Substitutions in a nanobody against PurS

The site on PurS, a subunit of phosphoribosylformylglycinamidine synthase from Microbacteriaceae, poses a mixed chemical problem. A partly hydrophobic strand lies beside an acidic helix and a charged loop, so a binder has to cover nonpolar surface without stranding polar groups. Every structure and every effect on binding described here is computed, not measured.

The target sequence: MPTIVVQVMPKEELLDPQGKAVAGALARLGKSHFGDVRVGKRFEITTDREVSAELMEEVTGIADELLANGVIEDVISISVQGVELTDLEDDDESSIPLDTNEIPLTLPEGD

The starting nanobody: QVQLVESGGGLVQPGRSLRLSCAASGYTYNIYPMAWYRQAPGKQRELVASINYRGRTNYADSVKGRFTISRDNGKNTVYLQMNSLKPEDTAVYYCNVGRNEYWGQGTQVTVSS

Backbone model:
Amino acid sequence: MPTIVVQVMPKEELLDPQGKAVAGALARLGKSHFGDVRVGKRFEITTDREVSAELMEEVTGIADELLANGVIEDVISISVQGVELTDLEDDDESSIPLDTNEIPLTLPEGD
Amino acid sequence: QVQLVESGGGLVQPGRSLRLSCAASGYTYNIYPMAWYRQAPGKQRELVASINYRGRTNYADSVKGRFTISRDNGKNTVYLQMNSLKPEDTAVYYCNVGRNEYWGQGTQVTVSS
Repeated sequence: MPTIVVQVMPKEELLDPQGKAVAGALARLGKSHFGDVRVGKRFEITTDREVSAELMEEVTGIADELLANGVIEDVISISVQGVELTDLEDDDESSIPLDTNEIPLTLPEGD
Repeated sequence: QVQLVESGGGLVQPGRSLRLSCAASGYTYNIYPMAWYRQAPGKQRELVASINYRGRTNYADSVKGRFTISRDNGKNTVYLQMNSLKPEDTAVYYCNVGRNEYWGQGTQVTVSS
């Protein structure tokens, strides 16, 4: 069952209270050599469907409607997890990152 | 492994145009925002233009009305059309995918008489 990963971050121009609190805690621990901290969300969505351009468009809609508040957050990636699973990449001949799911976005399956 | 290949830079006279391209590869289905940044010698890297996967764009004030970002999702390619170039646009232009996650090696744009 493939896993689709959606990562969401606060907009860069906006205050991130949780990140600010973490940075403050680091400073109080004497670790002021670390600068800003930003806190985001990672969603791991499992599905019994094959990965396709149509599926990824559906996930994009889910991300926009349910996973990110578009006023204060940006979706920074929607990716397919399973870098060690070469079956998804046989058709594309793409190189595989060791630890990261990096599968190129292309046209819808029915193109 | 994600790879970004930039092209289209060069030396041009003020008032002319260039079109930059950046082709992303190493993924089939991943969806990312895309952007162009630039860095002049001795200056900090700055955002020039960005485009999300829905086609929403943002521009730096210094290029608004002169530059146009676009993308071709079928080719995983982002473009920067640069019109009415000025000497102040001289910089190395970097392609960015995934909001600071992947960077191209840069392409030089030089605008001089």

Numbering runs sequentially along each chain, not by an antibody scheme. All substitutions are in the binder, and the starting design is the current lead until a mutant displaces it.

We begin with G26D in CDR1 and N58D in CDR2, where neither original residue touches the target consistently. The mutant's predicted grip is tighter, and it becomes the current lead. Neither aspartate makes a steady contact, but the pose shifts, bringing binder Y27 against target V80 and V83 while salt bridges to target E57 and E12 lapse. Any benefit is probably indirect.

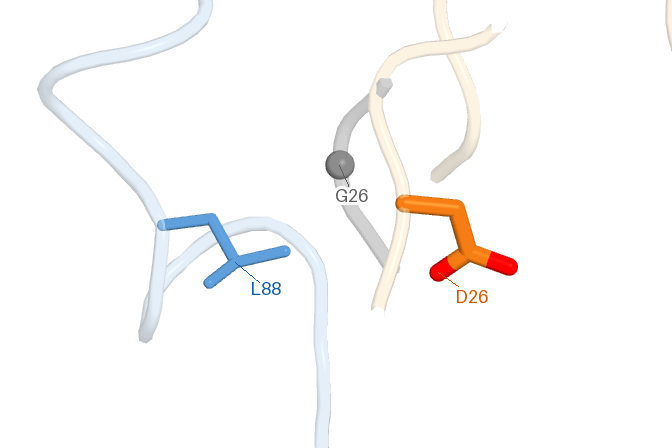
G26D near target L88, with the old binder overlaid on the new pose; old side chains are gray, new ones orange and target residues blue. Only one of the repeated predictions is pictured each time, with dashes for its possible hydrogen bonds; some don't hold up in repeat predictions, and the text doesn't count them.

Y32R replaces a CDR1 ring resting on target S77, and R54I removes a CDR2 salt bridge to target D64. The computed outcome is a large loss of binding. No reliable pose emerges, though giving up charge pairing with the acidic helix is a plausible cost.

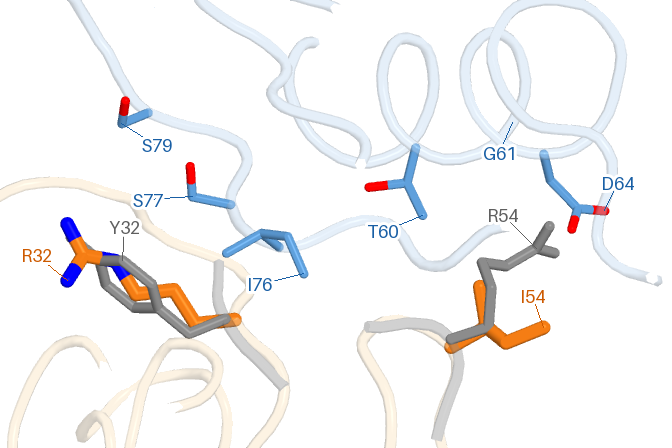
Y32R and R54I overlaid on the earlier pose, with target T60, D64 and S77.

Y29R and N30L alter neighbours in CDR1: the tyrosine covers target V51, S52, A53 and M56, while the asparagine lies against target S79 and hydrogen-bonds to the V80 backbone. Following these substitutions, predicted binding is sharply reduced. The complex cannot be modelled with confidence, but leucine's side chain cannot hydrogen-bond, and arginine seems a poor cover for a largely nonpolar patch.

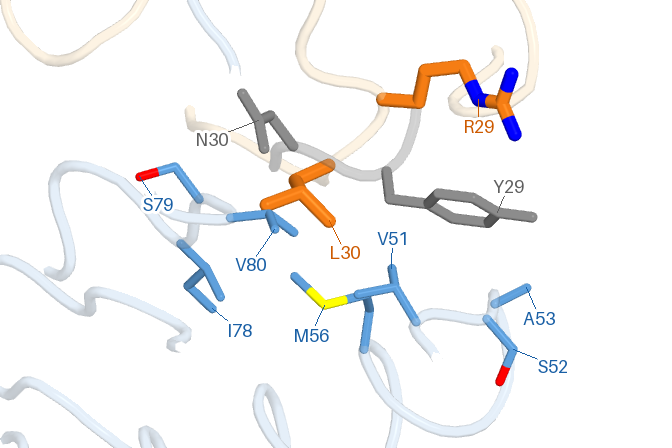
Y29R and N30L overlaid on the earlier pose, with target V51, A53, M56 and V80.

P33L changes a CDR1 proline touching target I76, and N100S a CDR3 asparagine hydrogen-bonded to target E12. The pair appears to improve predicted binding and is carried forward. In a different pose, binder S100 has no steady partner, while L33 contacts target D74 and I76 and forms a backbone hydrogen bond with I76. Proline lacks an amide hydrogen, so replacing it may extend pairing along the strand, although neither substitution is tested alone.

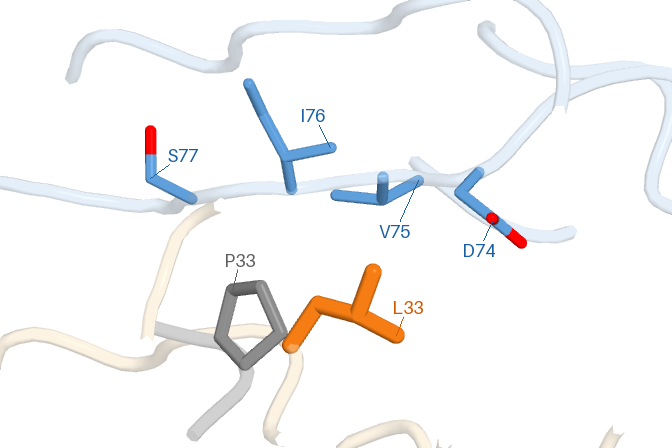
P33L beside target D74 to S77.

L33Y replaces that leucine, together with N52S at a CDR2 residue that only grazes target D64. With both in place, the binder is predicted to fall far short of the current lead. There is no dependable pose to inspect; tyrosine may be too bulky beside the strand.

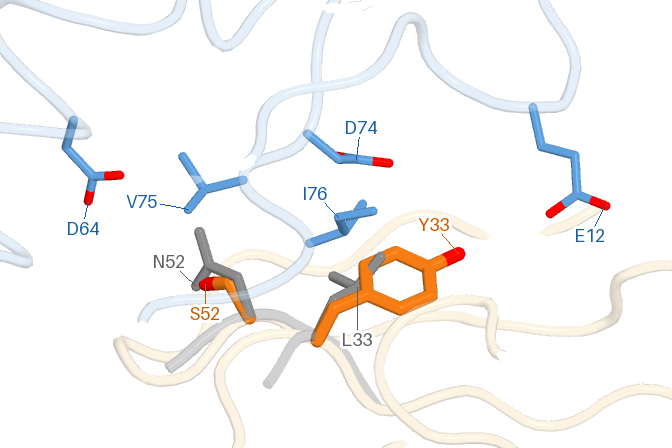
L33Y and N52S overlaid on the earlier pose, with target D64, D74 and I76.

M34I changes a CDR1 residue with no steady contact. Its companion, R99N, removes a CDR3 arginine that touches target M9 and I76, hydrogen-bonds to the P10 backbone and pairs with E12. The modelled grip is looser. The pose shifts and binder N99 keeps only target I76, suggesting that arginine's reach and charge both matter.

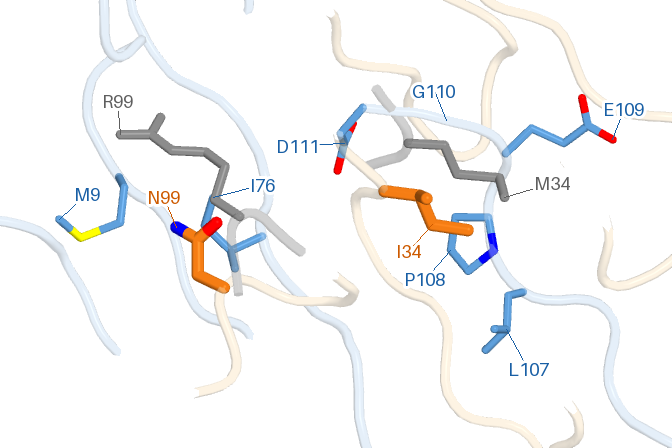
R99N and M34I, with target M9 and I76.

In CDR2, Y53S removes a ring lying on target T60. D58G removes an aspartate that, in the current lead, pairs with target K11 but also sits near the acidic E13 and D74. The predicted outcome is a heavy loss of binding. The pose shifts, serine hardly reaches target T60, and glycine makes no steady contact. Lost packing and the lost salt bridge could both contribute.

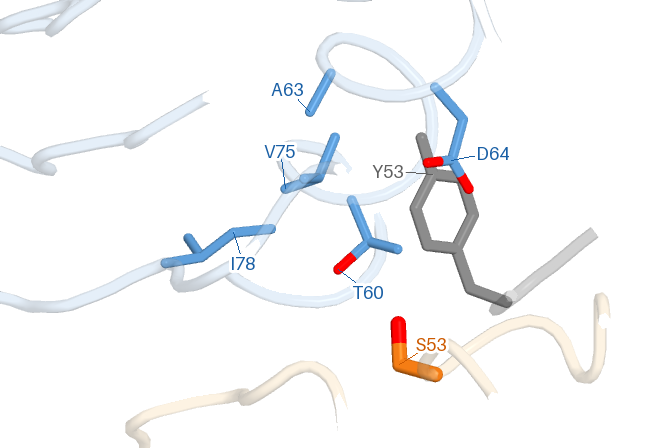
Y53S beside target T60 and D64.

Y53Q revisits that ring on target T60, alongside E101Q at a CDR3 position with no steady contact. Computed binding is greatly reduced. In a shifted pose, glutamine too merely brushes target T60, and binder Q101 finds no partner. With D58 retained this time, the case strengthens for a broad ring against the helix.

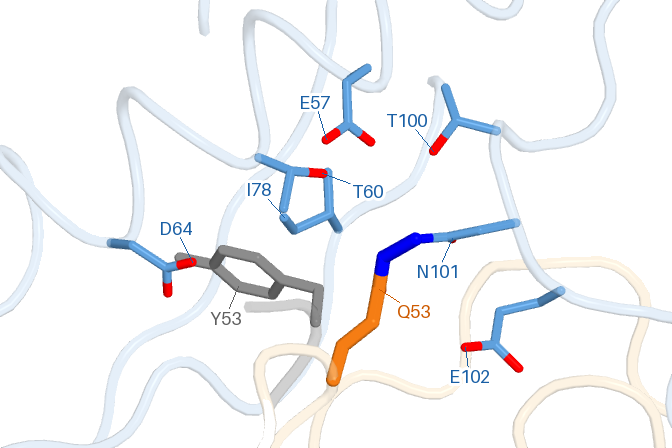
Y53Q beside target E57, T60 and D64.

I31L and L33M change the CDR1 residues whose backbones bond to target I78 and I76; the isoleucine also contacts target M56 and T60. These substitutions appear to impair modelled binding. Both backbone bonds survive a shift in pose, and methionine keeps the contacts of L33, but binder L31 loses the helix. Shape at position 31 seems to matter beyond hydrophobicity.

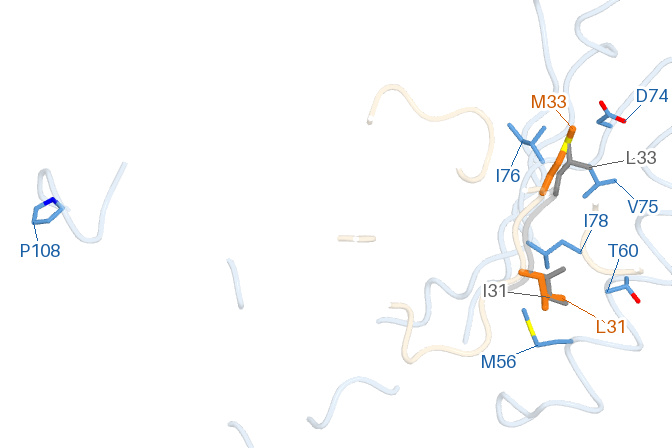
I31L and L33M, with target M56, T60, I76 and I78.

I31V shortens the same isoleucine, while G98Y adds a ring where CDR3 scarcely meets target I76. The binder is expected to underperform the current lead by a wide margin. Valine keeps the backbone bond but loses target M56 and T60. Binder Y98 reaches target I76 and E12, yet the pose shifts and framework Y37 lets go of E12, so the new contacts may merely displace existing ones.

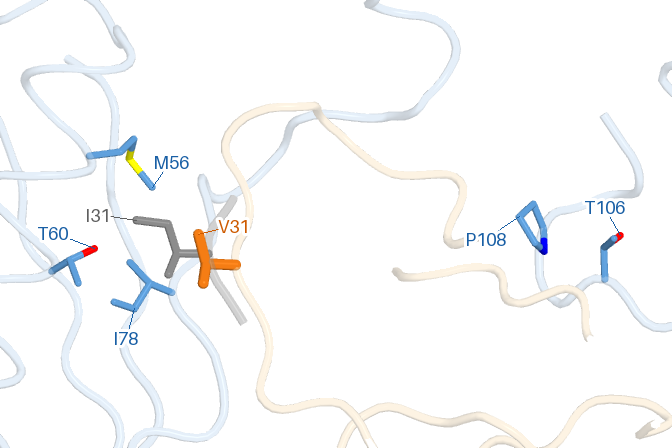
I31V beside target M56, T60 and I78.

R56P removes a CDR2 arginine that touches target G70 and hydrogen-bonds to its backbone, and Y102K changes a CDR3 tyrosine with no steady contact. The predicted grip tightens, making this mutant the current lead. Proline has no steady partner and lysine only skims target L88. However, the pose shifts so that binder N52 hydrogen-bonds to target D64 and binder R54 settles on target T60 and G61. Better seating on the helix may explain the gain.

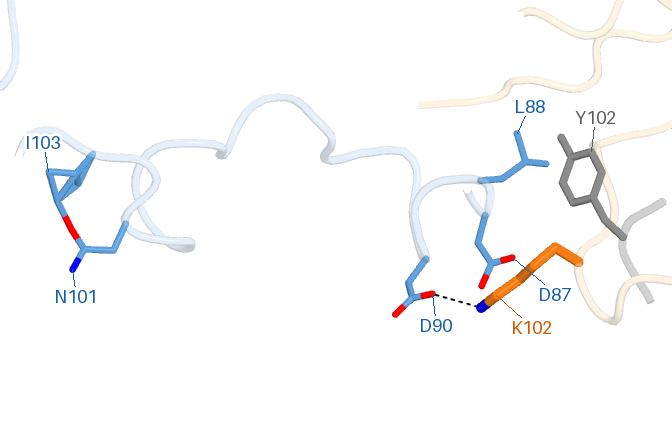
Y102K near target D87, L88 and D90.

Y29W enlarges the ring on target V51, S52 and A53, while I31A trims the side chain on target M56 and T60. The computed outcome is a large loss of binding. Tryptophan moves to target S77, S79, V83 and L85, and the backbone bond to target I78 passes from binder position 31 to N30. CDR1 seems to have slipped out of register.

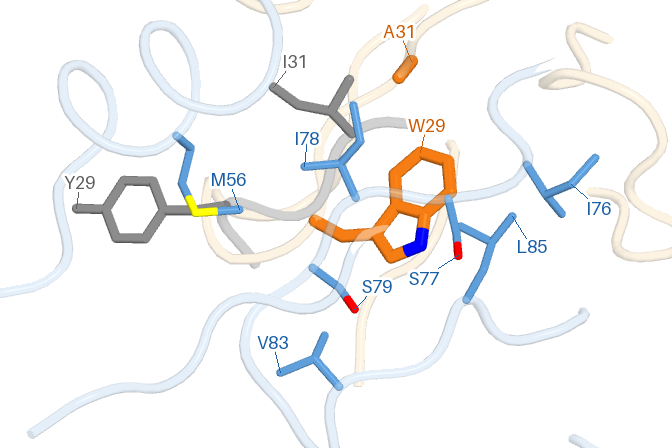
Y29W and I31A, with target M56, S77, I78 and V83.

L33Y returns at the leucine on target D74 and I76, now with N52H at the asparagine bonded to target D64. Predicted binding falls steeply. Again no credible pose results, which fits crowding at position 33, though position 52 changes in both tyrosine mutants.

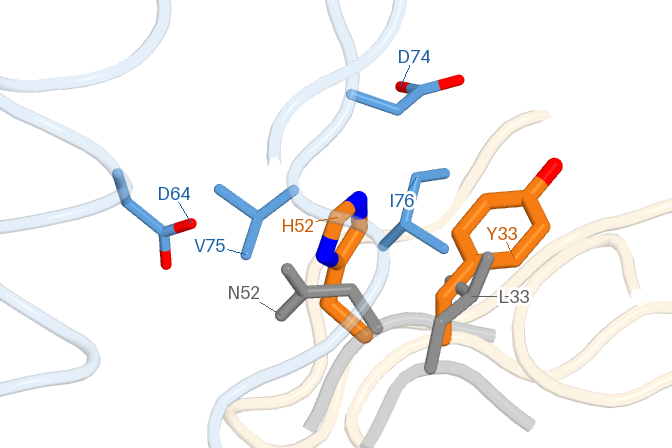
L33Y and N52H overlaid for comparison, with target D64, D74 and I76.

Y32H alters the ring on target S77, and K102R the lysine skimming target L88. The pair appears to impair computed binding severely. Histidine only brushes target I76 and S77, and arginine makes no steady contact. A smaller ring may cover the strand poorly, but these modest changes do not fully explain so large a drop.

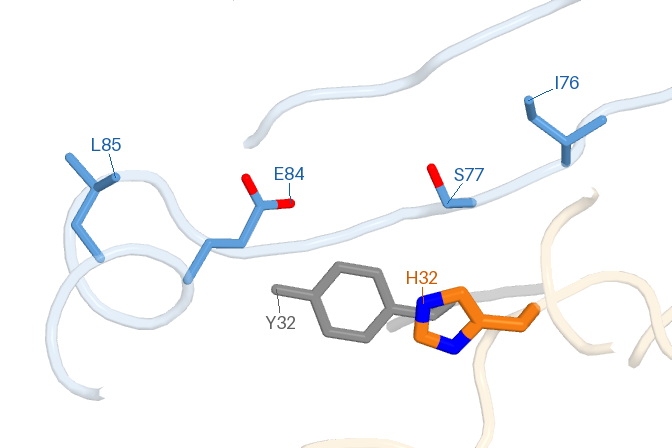
Y32H beside target I76 and S77.

I31E puts a charge against target M56 and T60, while N52V removes the amide bonded to target D64. With these in place, the binder is predicted to trail the current lead by far. No trustworthy pose is found; burying a carboxylate beside an acidic helix would likely be costly, as would losing the hydrogen bond.

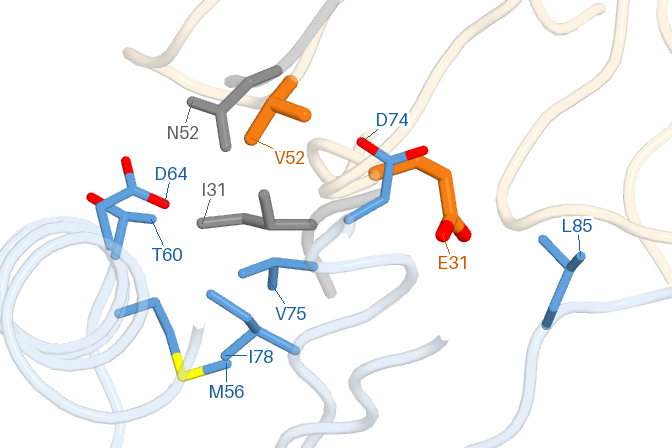
I31E and N52V overlaid on the earlier pose, with target M56, T60 and D64.

N30T changes the asparagine at target S79 and V80, and L33F the leucine at target D74 and I76. The modelled grip is far looser. The pose shifts, threonine moves to target T60 and bonds to the I78 backbone, and phenylalanine has no steady contact. Strand pairing again seems displaced, and either substitution could be responsible.

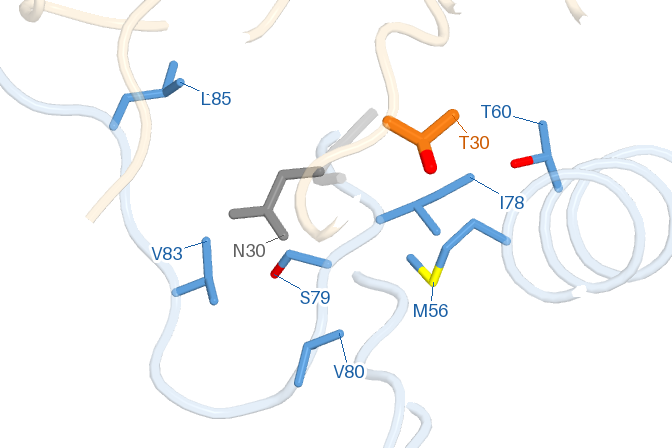
N30T beside target T60, I78, S79 and V80.

The best design overall carries G26D, P33L, R56P, N58D, N100S and Y102K. It has a confidently modelled interface and is predicted to bind far better than the start.

Its sequence: QVQLVESGGGLVQPGRSLRLSCAASDYTYNIYLMAWYRQAPGKQRELVASINYRGPTDYADSVKGRFTISRDNGKNTVYLQMNSLKPEDTAVYYCNVGRSEKWGQGTQVTVSS

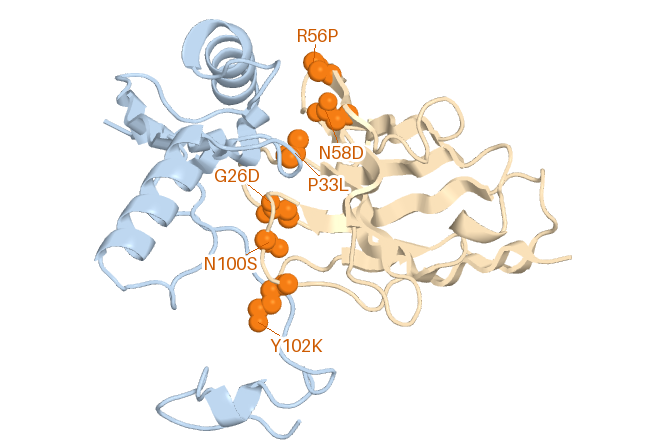
The final complex, with the target pale blue, the binder pale orange and side chains that differ from the start as orange spheres.

The predictions favor a CDR1 paired with the target strand, through backbone bonds from binder positions 31 and 33 to target I78 and I76. Along that loop they favor tyrosines at 29 and 32, asparagine at 30 for the target V80 backbone, isoleucine at 31 to reach target M56 and T60, and leucine at 33. Against the helix they favor a ring at binder position 53, with N52 and R54 engaging target D64. At the charged end, binder R99 meets target P10, E12 and D74, binder Y37 bonds to target E12, and binder D58 pairs with target K11.

The predictions disfavor aromatics at binder position 33, charge or altered shape at 31, smaller side chains at 32 and 53, and loss of the arginines at 54 and 99. Because every mutant carries a pair of substitutions, each of these preferences remains an inference.